Interviewer: The target is an OmpA-like domain-containing protein from Alphaproteobacteria: MPLAGCAGLGLTDGQAPATPAEAAGFQPGSEEEFMLNAGRRIHFAEGSAAIDPEAEAILIRQAAWLNIYPQWLAKVQGHADDPGGEAANKRLSEQRAKAVFDKLVALGVDPQRLWFKGYGIERPETDCDPQDCARLSRQVTVNLRNEFDDSAPQFKRFGR

The starting minibinder is: NYFSKSELKRMLKKIMRGIKETAKRIAELEASGGDPKEIRKNKAILERLIEIYLKVKREYKNN

The two are predicted to dock like this:
């Protein structure tokens, strides 16, 4: 059936997907949709906390998504595997996380829904070539949450 | 929040099904002389699904 291609084989649901999440069958507003349609990770060059154009495109989609689904909080988690030792990596990971946090706020996300933390070298990528692991560890993950954790400045209040 | 290994495995299966269905839709549109804008949109979806599949697969193996 090369011509119309719809309906007759049971392989289409009668409506073409508009987004990657729809094509994969994930629900609107889910964590899976966020990962597929917006993206979860921002990568950085060695020694840098600069947001490049690829990272900016992801952050634009993330901010738009977060404003569509206002029920979500997000923890911005920074990571590093860069020259300079443990203390330098802790600082760089915090700088990366702050850069992403600031960009999301500039793009219109309410700062009260966000917090950030740098993890330095504490959570490396593993089971990869050493050069690949370091490069992959130079990243920020934007993790959806439905409540604050003890790393958030908002946490110390009872239930908030 | 990181997904569990079983959640990642289920995601990989769904994404792969989406890849196959999107690739089939592109082939059908091209064979029928379909709207170039729709072909372009579906190709963008396919590219994104493949990119994400590889990222989730790495997370499944290593994260």
């Amino acid at each position: 059936m090369p011509l119309a291609g719809c309906a007759g084989l049971g392989l289409t649901d009668g409506q073409a997907p508009a987004t990657p999440a729809e094509a994969a069958g994930f629900q609107p507003g889910s964590e899976e949709e966020f990962m597929l349609n917006a993206g979860r990770r921002i990568h950085f060059a060695e020694g840098s906390a600069a947001i490049d154009p690829e990272a900016e495109a992801i952050l634009i989609r993330q901010a738009a998504w977060l404003n569509i689904y206002p029920q979500w909080l997000a923890k911005v988690q920074g990571h590093a595997d860069d020259p300079g030792g443990e203390a330098a990596n802790k600082r760089l990971s915090e700088q990366r996380a702050k850069a992403v946090f600031d960009k999301l706020v500039a793009l219109g996300v309410d700062p009260q829904r966000l917090w950030f933390k740098g993890y330095g070298i504490e959570r490396p990528e593993t089971d990869c070539d050493p050069q690949d692991c370091a490069r992959l560890s130079r990243q920020v993950t934007v993790n959806l949450r439905n409540e604050f954790d003890d790393s958030a400045p908002q946490f110390k209040r009872f239930g908030r | 929040n990181y997904f569990s290994k079983s959640e990642l495995k289920r995601m990989l299966k769904k994404i792969m099904r989406g890849i196959k269905e999107t690739a089939k839709r592109i082939a059908e549109l091209e064979a029928s002389g379909g709207d170039p804008k729709e072909i372009r949109k579906n190709k963008a979806i396919l590219e994104r699904l493949i990119e994400i599949y590889l990222k989730v697969k790495r997370e499944y193996k290593n994260n």

Designer: All structures and binding changes here are computed predictions, not measurements.

Interviewer: Should I expect the binder replacements Phe3 to Tyr, Met11 to Ala, Ile15 to Val and Leu49 to Val to change binding?

Designer: Yes, for the worse, by prediction, so the start remains the parent sequence. Neither has a reliable placement on the target. Shortening three helical side chains may remove useful hydrophobic surface.

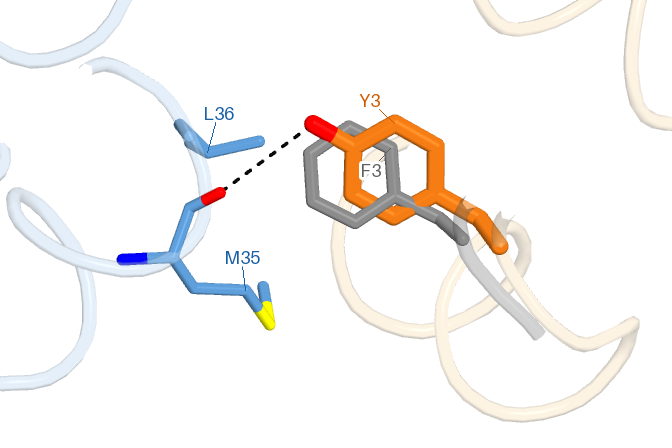
Phe3 to Tyr near target Met35 and Leu36, with the parent overlaid on the new pose, the old side chain gray, the new orange and the target blue. Throughout, dashed lines are the polar contacts of just the one model drawn; the description keeps to bonds found in a majority of the models.

Interviewer: Does a design with Asn1 to Glu bind better or worse than the parent sequence?

Designer: Neither; the prediction is about the same, and Asn1 stays. Adding a negative charge to the terminal loop leaves the binder's placement uncertain.

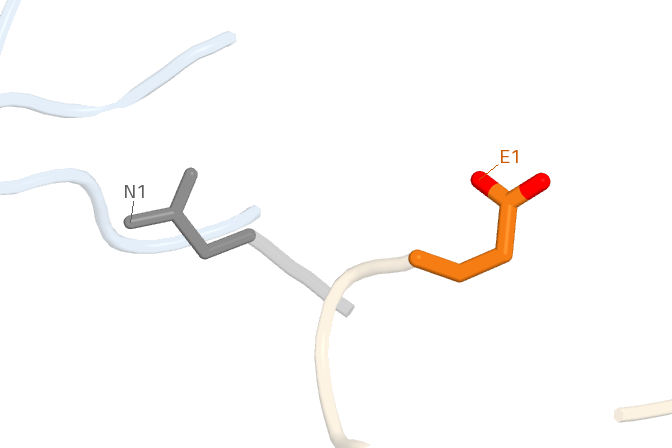
Asn1 to Glu, overlaid on the new pose, with no target residue nearby.

Interviewer: How should Arg25 to Val, Arg58 to Ile and Asn62 to Thr rank together?

Designer: Below the parent sequence in predicted binding, so they are dropped. Each helix loses a positive charge and gains beta-branching, which helices tend to dislike, but there are no dependable contacts to explain the result.

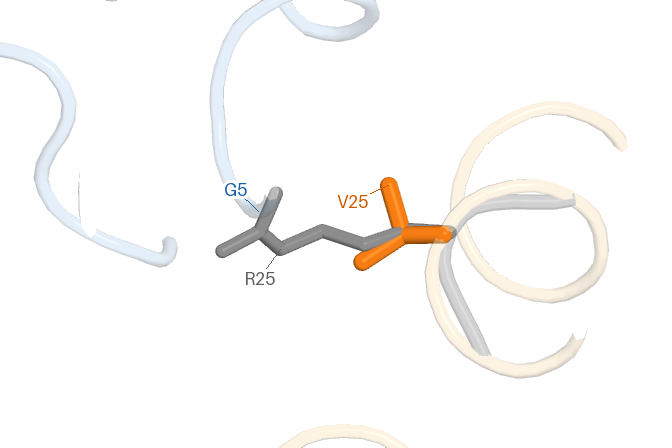
Arg25 to Val, overlaid on the new pose near target Gly5.

Interviewer: Does Asn1 to Gln weaken or strengthen binding?

Designer: Neither; modelled binding is steady, and the parent sequence stands. The replacement only lengthens an amide side chain, and the pose remains unresolved.

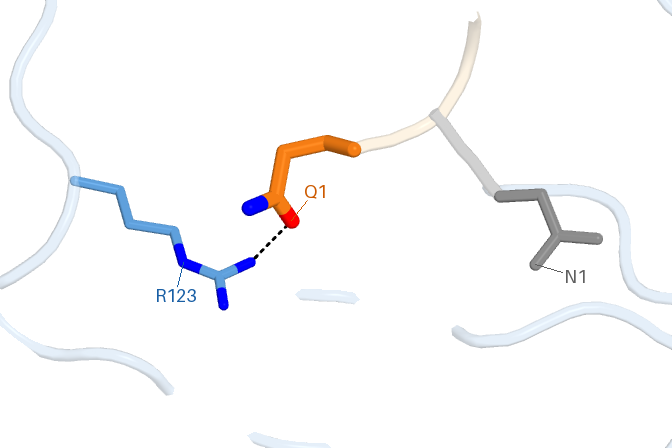
Asn1 to Gln, overlaid on the new pose near target Arg123.

Interviewer: Is a design with Asn1 to Val, Phe3 to Asp, Arg25 to Tyr and Asn62 to Ser worse at binding?

Designer: Yes, it is predicted to be worse and is set aside. Trading an aromatic ring for a charge at position 3 could cost packing, but without a trustworthy pose I cannot single out a cause.

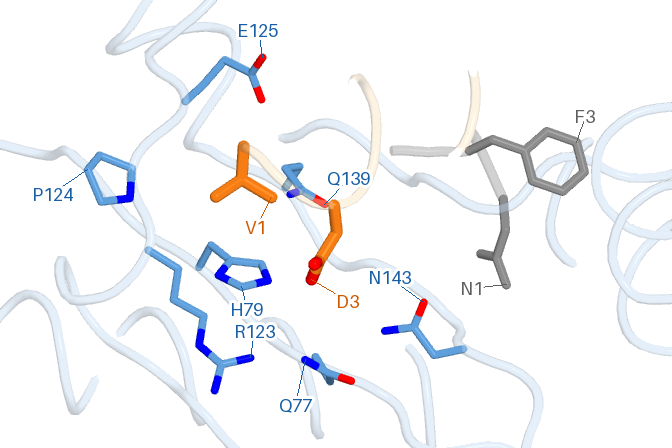
Asn1 to Val and Phe3 to Asp, overlaid on the new pose near target Gln77, Arg123, Glu125 and Asn143.

Interviewer: Should Glu7 to Arg leave binding intact, or change it?

Designer: Change it, for the better, in the prediction, and this becomes the parent sequence. The binder now has a defined pose, with Arg7 on its first helix forming salt bridges to target Glu31 and Glu32. A glutamate would presumably be repelled by that acidic pair.

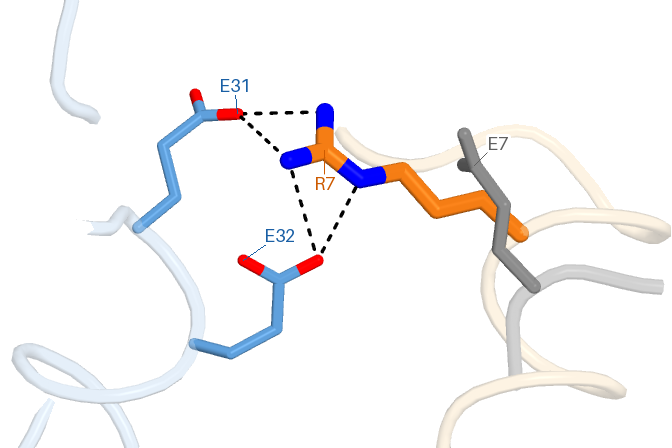
Glu7 to Arg beside target Glu31 and Glu32.

Interviewer: I'm weighing Arg7 to Lys, Ile15 to Leu, Arg58 to His and Lys61 to Arg together. Better or worse?

Designer: Better; predicted binding improves, and all four carry forward. Lys7 keeps the salt bridges, and Leu15 reaches target Leu36 as well as Phe26. On the second helix, Arg58 rests against target Leu136, whereas His58 hydrogen-bonds to target Glu125 and the Thr126 backbone and lies against Asp127. Position 61 only grazes target Asp127 either way, and binder Phe3 loses contact with target Met35. No single replacement can take the credit.

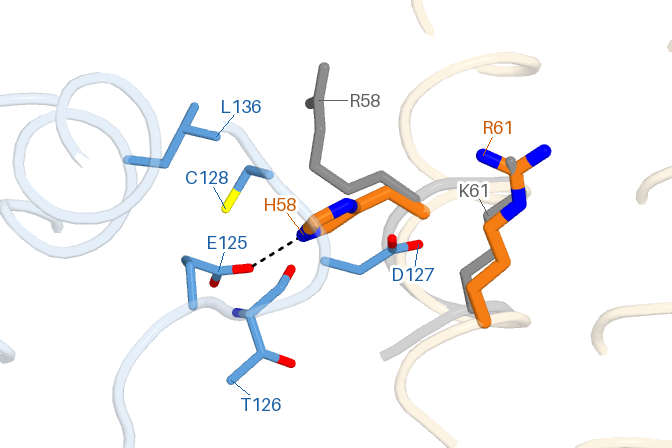
Arg58 to His and Lys61 to Arg near target Glu125, Thr126, Asp127 and Leu136.

Interviewer: Where does Gly18 to Glu rank against the parent sequence?

Designer: Far below it in predicted binding, so Gly18 stays. This first-helix glycine just brushes target Ala23 and Ala24, and with glutamate the pose becomes uncertain. The target probably comes too close here to admit a long, charged side chain.

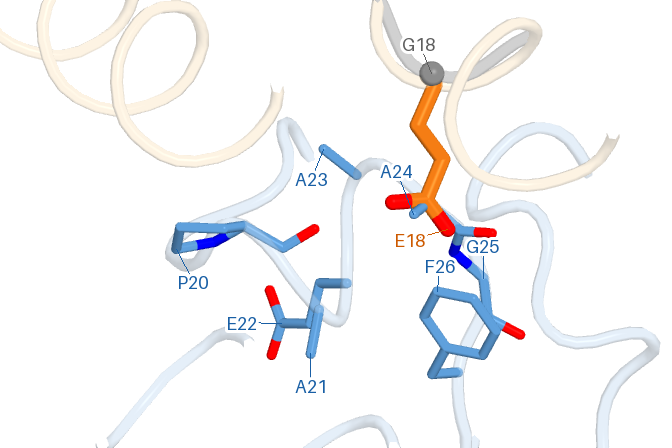
Gly18 to Glu, overlaid on the parent's pose beside target Pro20 through Phe26.

Interviewer: Do Lys14 to Arg, Ile52 to Thr, Glu59 to Arg and Asn62 to Ser weaken or strengthen binding?

Designer: They greatly weaken predicted binding and are discarded. No reliable pose remains. In the parent sequence, Lys14 leans on target Phe26, Ile52 meets target Met35 and Leu36, Glu59 pairs with target Arg40 and Arg41, and Asn62 hydrogen-bonds to target Thr126. An arginine facing arginines and a polar threonine on a hydrophobic patch are both plausible causes.

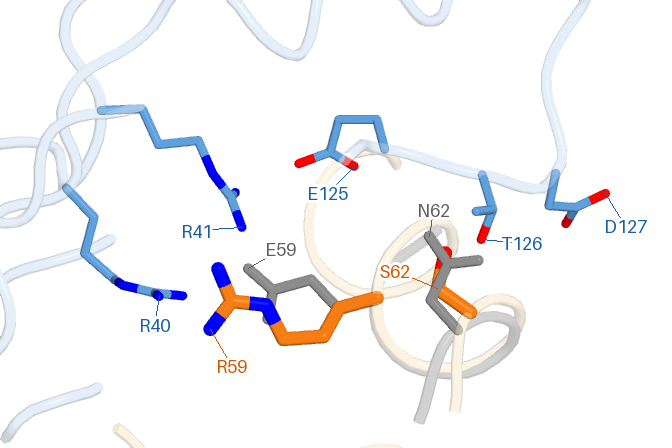
Asn62 to Ser and Glu59 to Arg, overlaid on the parent's pose near target Arg40, Arg41, Thr126 and Asp127.

Interviewer: Is the Lys55 to Glu design worse at binding?

Designer: No, it is predicted to be far better, and becomes the parent sequence. Lys55, on the second helix, has no lasting target contact, while Glu55 forms salt bridges with target Arg40 and Arg41. It sits one turn from binder Glu59, so the gain likely comes from presenting an acidic face to that basic pair while removing a like charge.

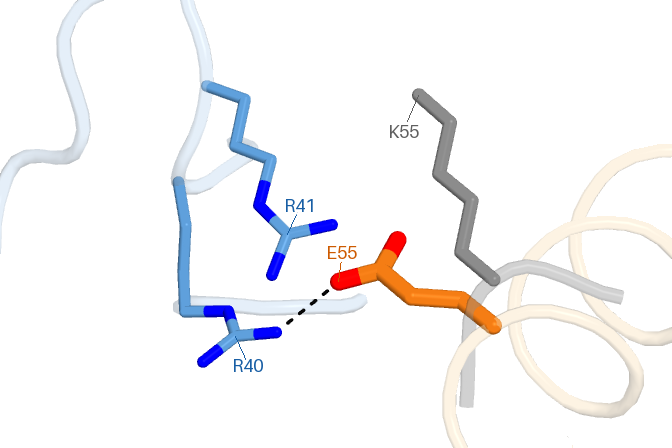
Lys55 to Glu beside target Arg40 and Arg41.

Interviewer: Should Lys7 to Arg, Leu15 to Ile and Ile52 to Val leave binding intact?

Designer: They change predicted binding for the better, and all are kept. Arg7 holds the same salt bridges, Ile15 keeps target Phe26 but loses Leu36, and Val52 still sits against target Met35 and Leu36. Elsewhere, binder Lys14 gains a hydrogen bond to the backbone of target Gly25. The helices may seat a little differently, but the contacts do not reveal which replacement helps.

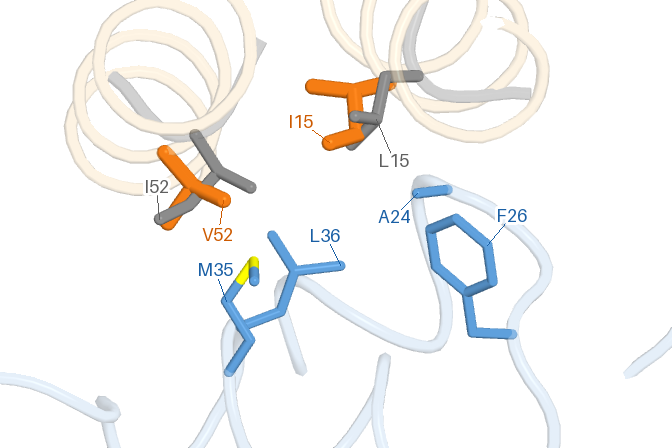
Leu15 to Ile and Ile52 to Val near target Ala24, Phe26, Met35 and Leu36.

Interviewer: Suppose I order Asn1 to His, His58 to Arg and Arg61 to Lys together. Is binding better or worse?

Designer: Neither; it is computed to be about the same, so the parent sequence stands. Arg58 turns the hydrogen bond with target Glu125 into a salt bridge and touches Leu136, while Lys61 pairs with target Asp127. However, Arg58 approaches the like charge of target Arg41, and binder Asn62 loses its packing and backbone hydrogen bond with target Thr126. These effects may cancel. His1 makes no stable contact.

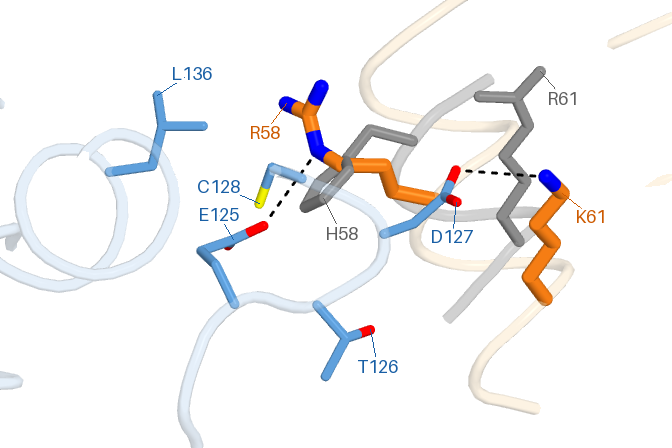
His58 to Arg and Arg61 to Lys near target Glu125, Thr126, Asp127 and Leu136.

Interviewer: How should Arg48 to Met be ranked?

Designer: Far below the parent sequence in modelled binding, so Arg48 stays. Both side chains reach from the second helix to target Pro20, but only arginine hydrogen-bonds to the backbone of target Met35 and Leu36. Methionine's side chain has no donor for backbone carbonyls, which likely explains the loss.

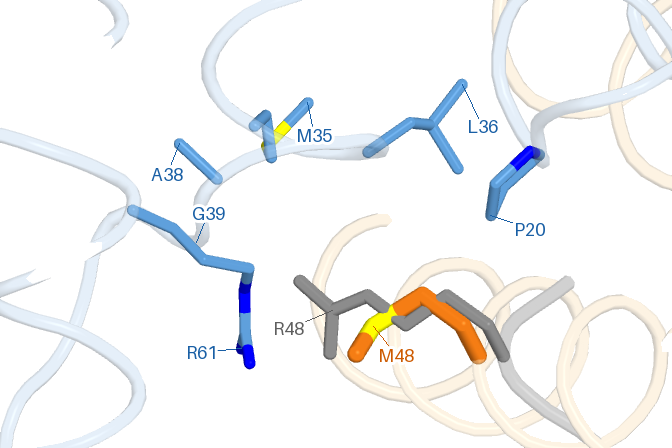
Arg48 to Met near target Pro20, Met35 and Leu36.

Interviewer: Does Asn1 to His alone weaken or strengthen binding?

Designer: Neither; predicted binding holds steady, and Asn1 is retained. It only skims target Gln77 and Asn143, and histidine finds no regular partner, so those contacts seem dispensable.

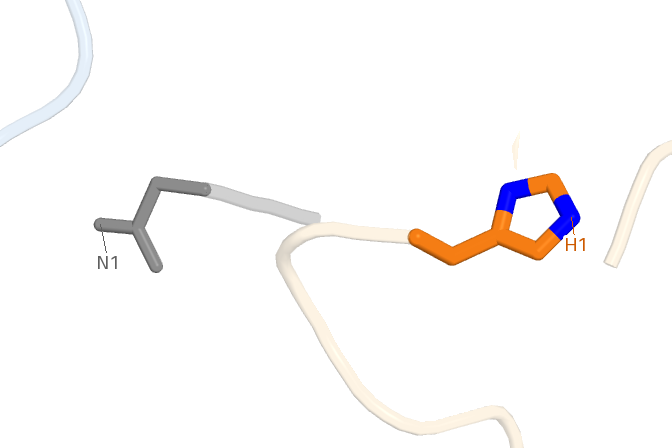
Asn1 to His, overlaid on the new pose, with no target residue nearby.

Interviewer: Is a design with Lys14 to Ala, Lys41 to Phe and Arg48 to Leu worse at binding?

Designer: Yes, far worse by prediction, and it is dropped. The binder adopts a different pose, where none of the new residues holds a contact. Position 14 loses target Gly25 and Phe26, position 41 loses target Ala18, and position 48 loses target Pro20, Met35 and Leu36. Given the methionine result, removing Arg48 could be enough, though the others may contribute.

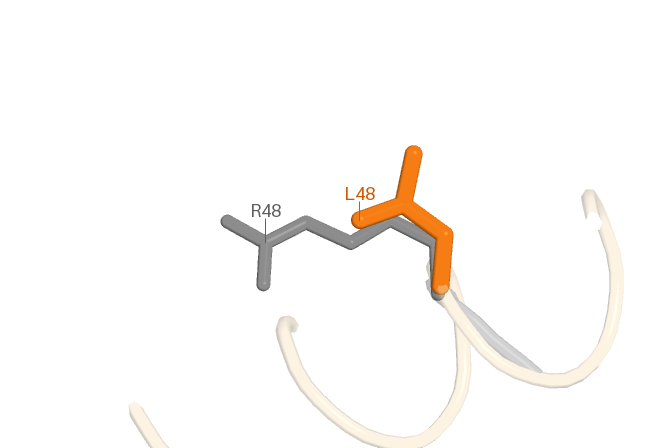
Arg48 to Leu, overlaid on the new pose, with no target residue nearby.

Interviewer: Should I expect Ile15 to Met to change binding?

Designer: Expect it to stay intact; Ile15 remains. Methionine touches target Leu36 as well as Phe26, and binder His58 gains a hydrogen bond to the target's Thr126 backbone. The extra contacts bring no clear benefit, suggesting that either hydrophobic side chain covers Phe26 adequately.

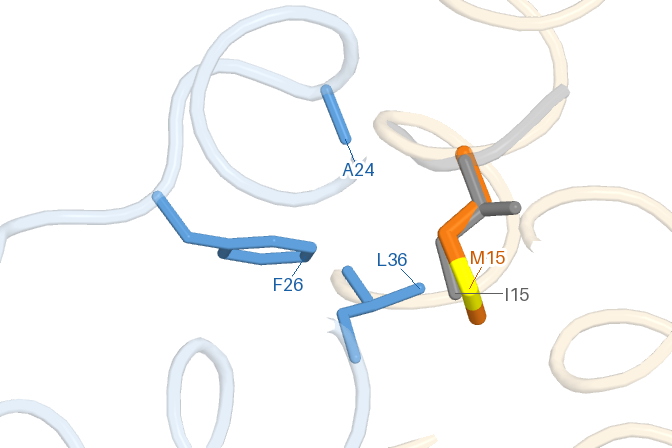
Ile15 to Met near target Ala24, Phe26 and Leu36.

Interviewer: I'm considering Lys14 to Ala, Arg25 to Met, Arg48 to His and Arg61 to Glu. Better or worse?

Designer: Much worse; predicted binding drops, and none is kept. Ala14 still touches target Phe26 but loses the Gly25 hydrogen bond. Arg25 lies along target Ala16 and Pro17, whereas Met25 merely grazes Gln15. His48 keeps target Pro20 and the Leu36 backbone bond but loses the one to Met35. Glu61 puts a like charge beside target Asp127. Any of these could contribute.

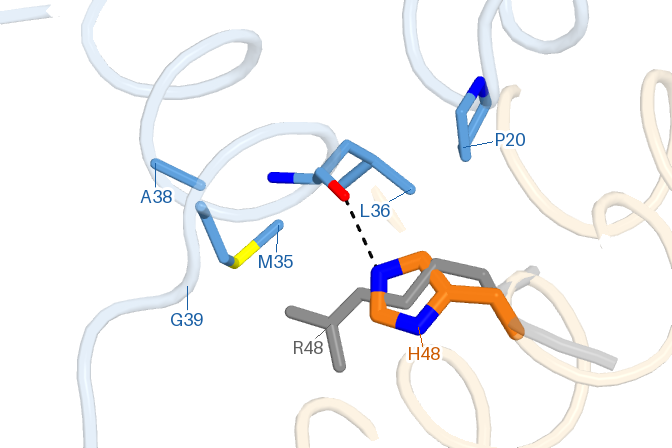
Arg48 to His near target Pro20, Met35 and Leu36.

Interviewer: Where does a design with Arg7 to Pro, Glu38 to Phe, Glu55 to Lys and Glu59 to Asp rank?

Designer: Far below the parent sequence in computed binding, so it is discarded. Its placement is uncertain. Proline cannot pair with target Glu31 and Glu32 and may disturb the helix, Lys55 undoes a favorable charge reversal, and the shorter Asp59 may reach target Arg40 and Arg41 poorly. Binder Glu38 has no consistent contact to lose. The effects cannot be separated here.

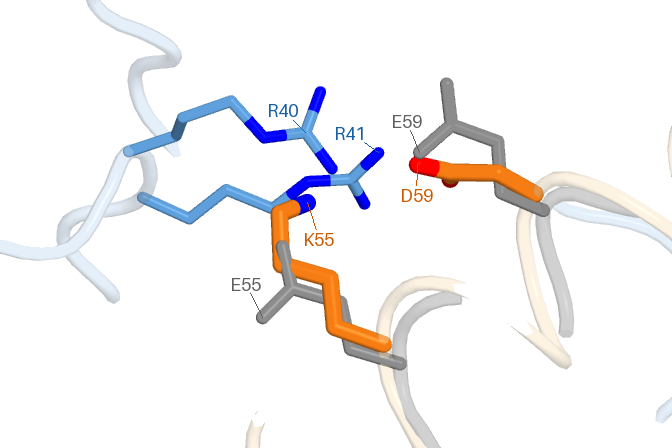
Glu55 to Lys and Glu59 to Asp, overlaid on the parent's pose beside target Arg40 and Arg41.

Interviewer: Does Arg61 to Lys alone weaken or strengthen binding?

Designer: Neither; predicted binding is steady, and Arg61 stays. Near the end of the second helix, both basic side chains make only glancing contact with target Asp127.

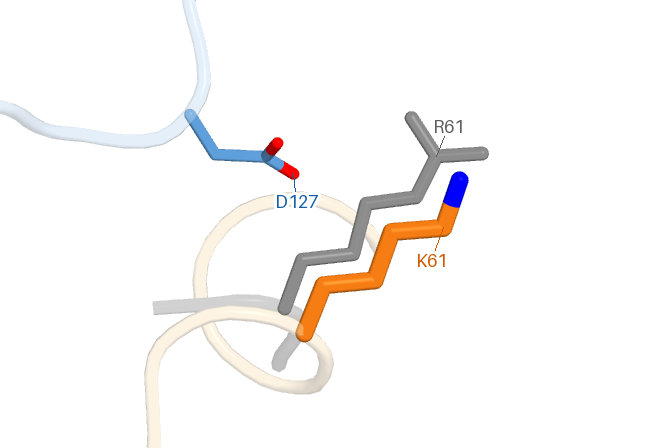
Arg61 to Lys beside target Asp127.

Interviewer: Which design ranks highest overall?

Designer: The one carrying Glu7 to Arg, Ile52 to Val, Lys55 to Glu, Arg58 to His and Lys61 to Arg. It has a confidently modelled interface and far better predicted binding than the start: NYFSKSRLKRMLKKIMRGIKETAKRIAELEASGGDPKEIRKNKAILERLIEVYLEVKHEYRNN

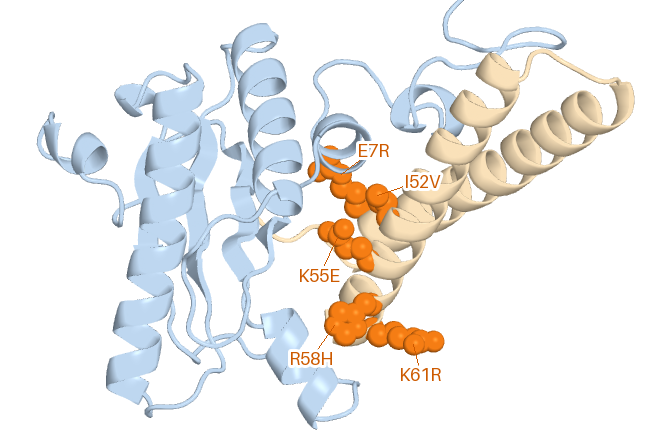
The whole complex, with the target pale blue, the binder pale orange and side chains that differ from the start as orange spheres.

Interviewer: What does this target want from a binder?

Designer: The predictions favor complementary charges at two sites: arginine or lysine at binder position 7 for target Glu31 and Glu32, and glutamates at 55 and 59 for target Arg40 and Arg41. They also favor Arg48, which hydrogen-bonds to the target backbone at Met35 and Leu36, and glycine at 18, where room appears scarce. Single replacements support positions 7, 18, 48 and 55; the case for 59 rests on contacts and combined replacements.

The target's hydrophobic patch of Phe26, Met35 and Leu36 is covered by binder Phe3, Met11, Ile15, Val52, Val56 and the long side chain of Lys14, with methionine also tolerated at 15. Binder Arg25, Lys41, Ile45 and Leu49 line the target loop from Ala16 to Pro20, while polar His58 and Asn62 meet target Glu125 and Thr126. Positions 1, 58 and 61 accept some variation.

The predictions argue against like charges facing either charged pair, a long acidic side chain at 18, and giving up Arg48's hydrogen bonds for packing alone.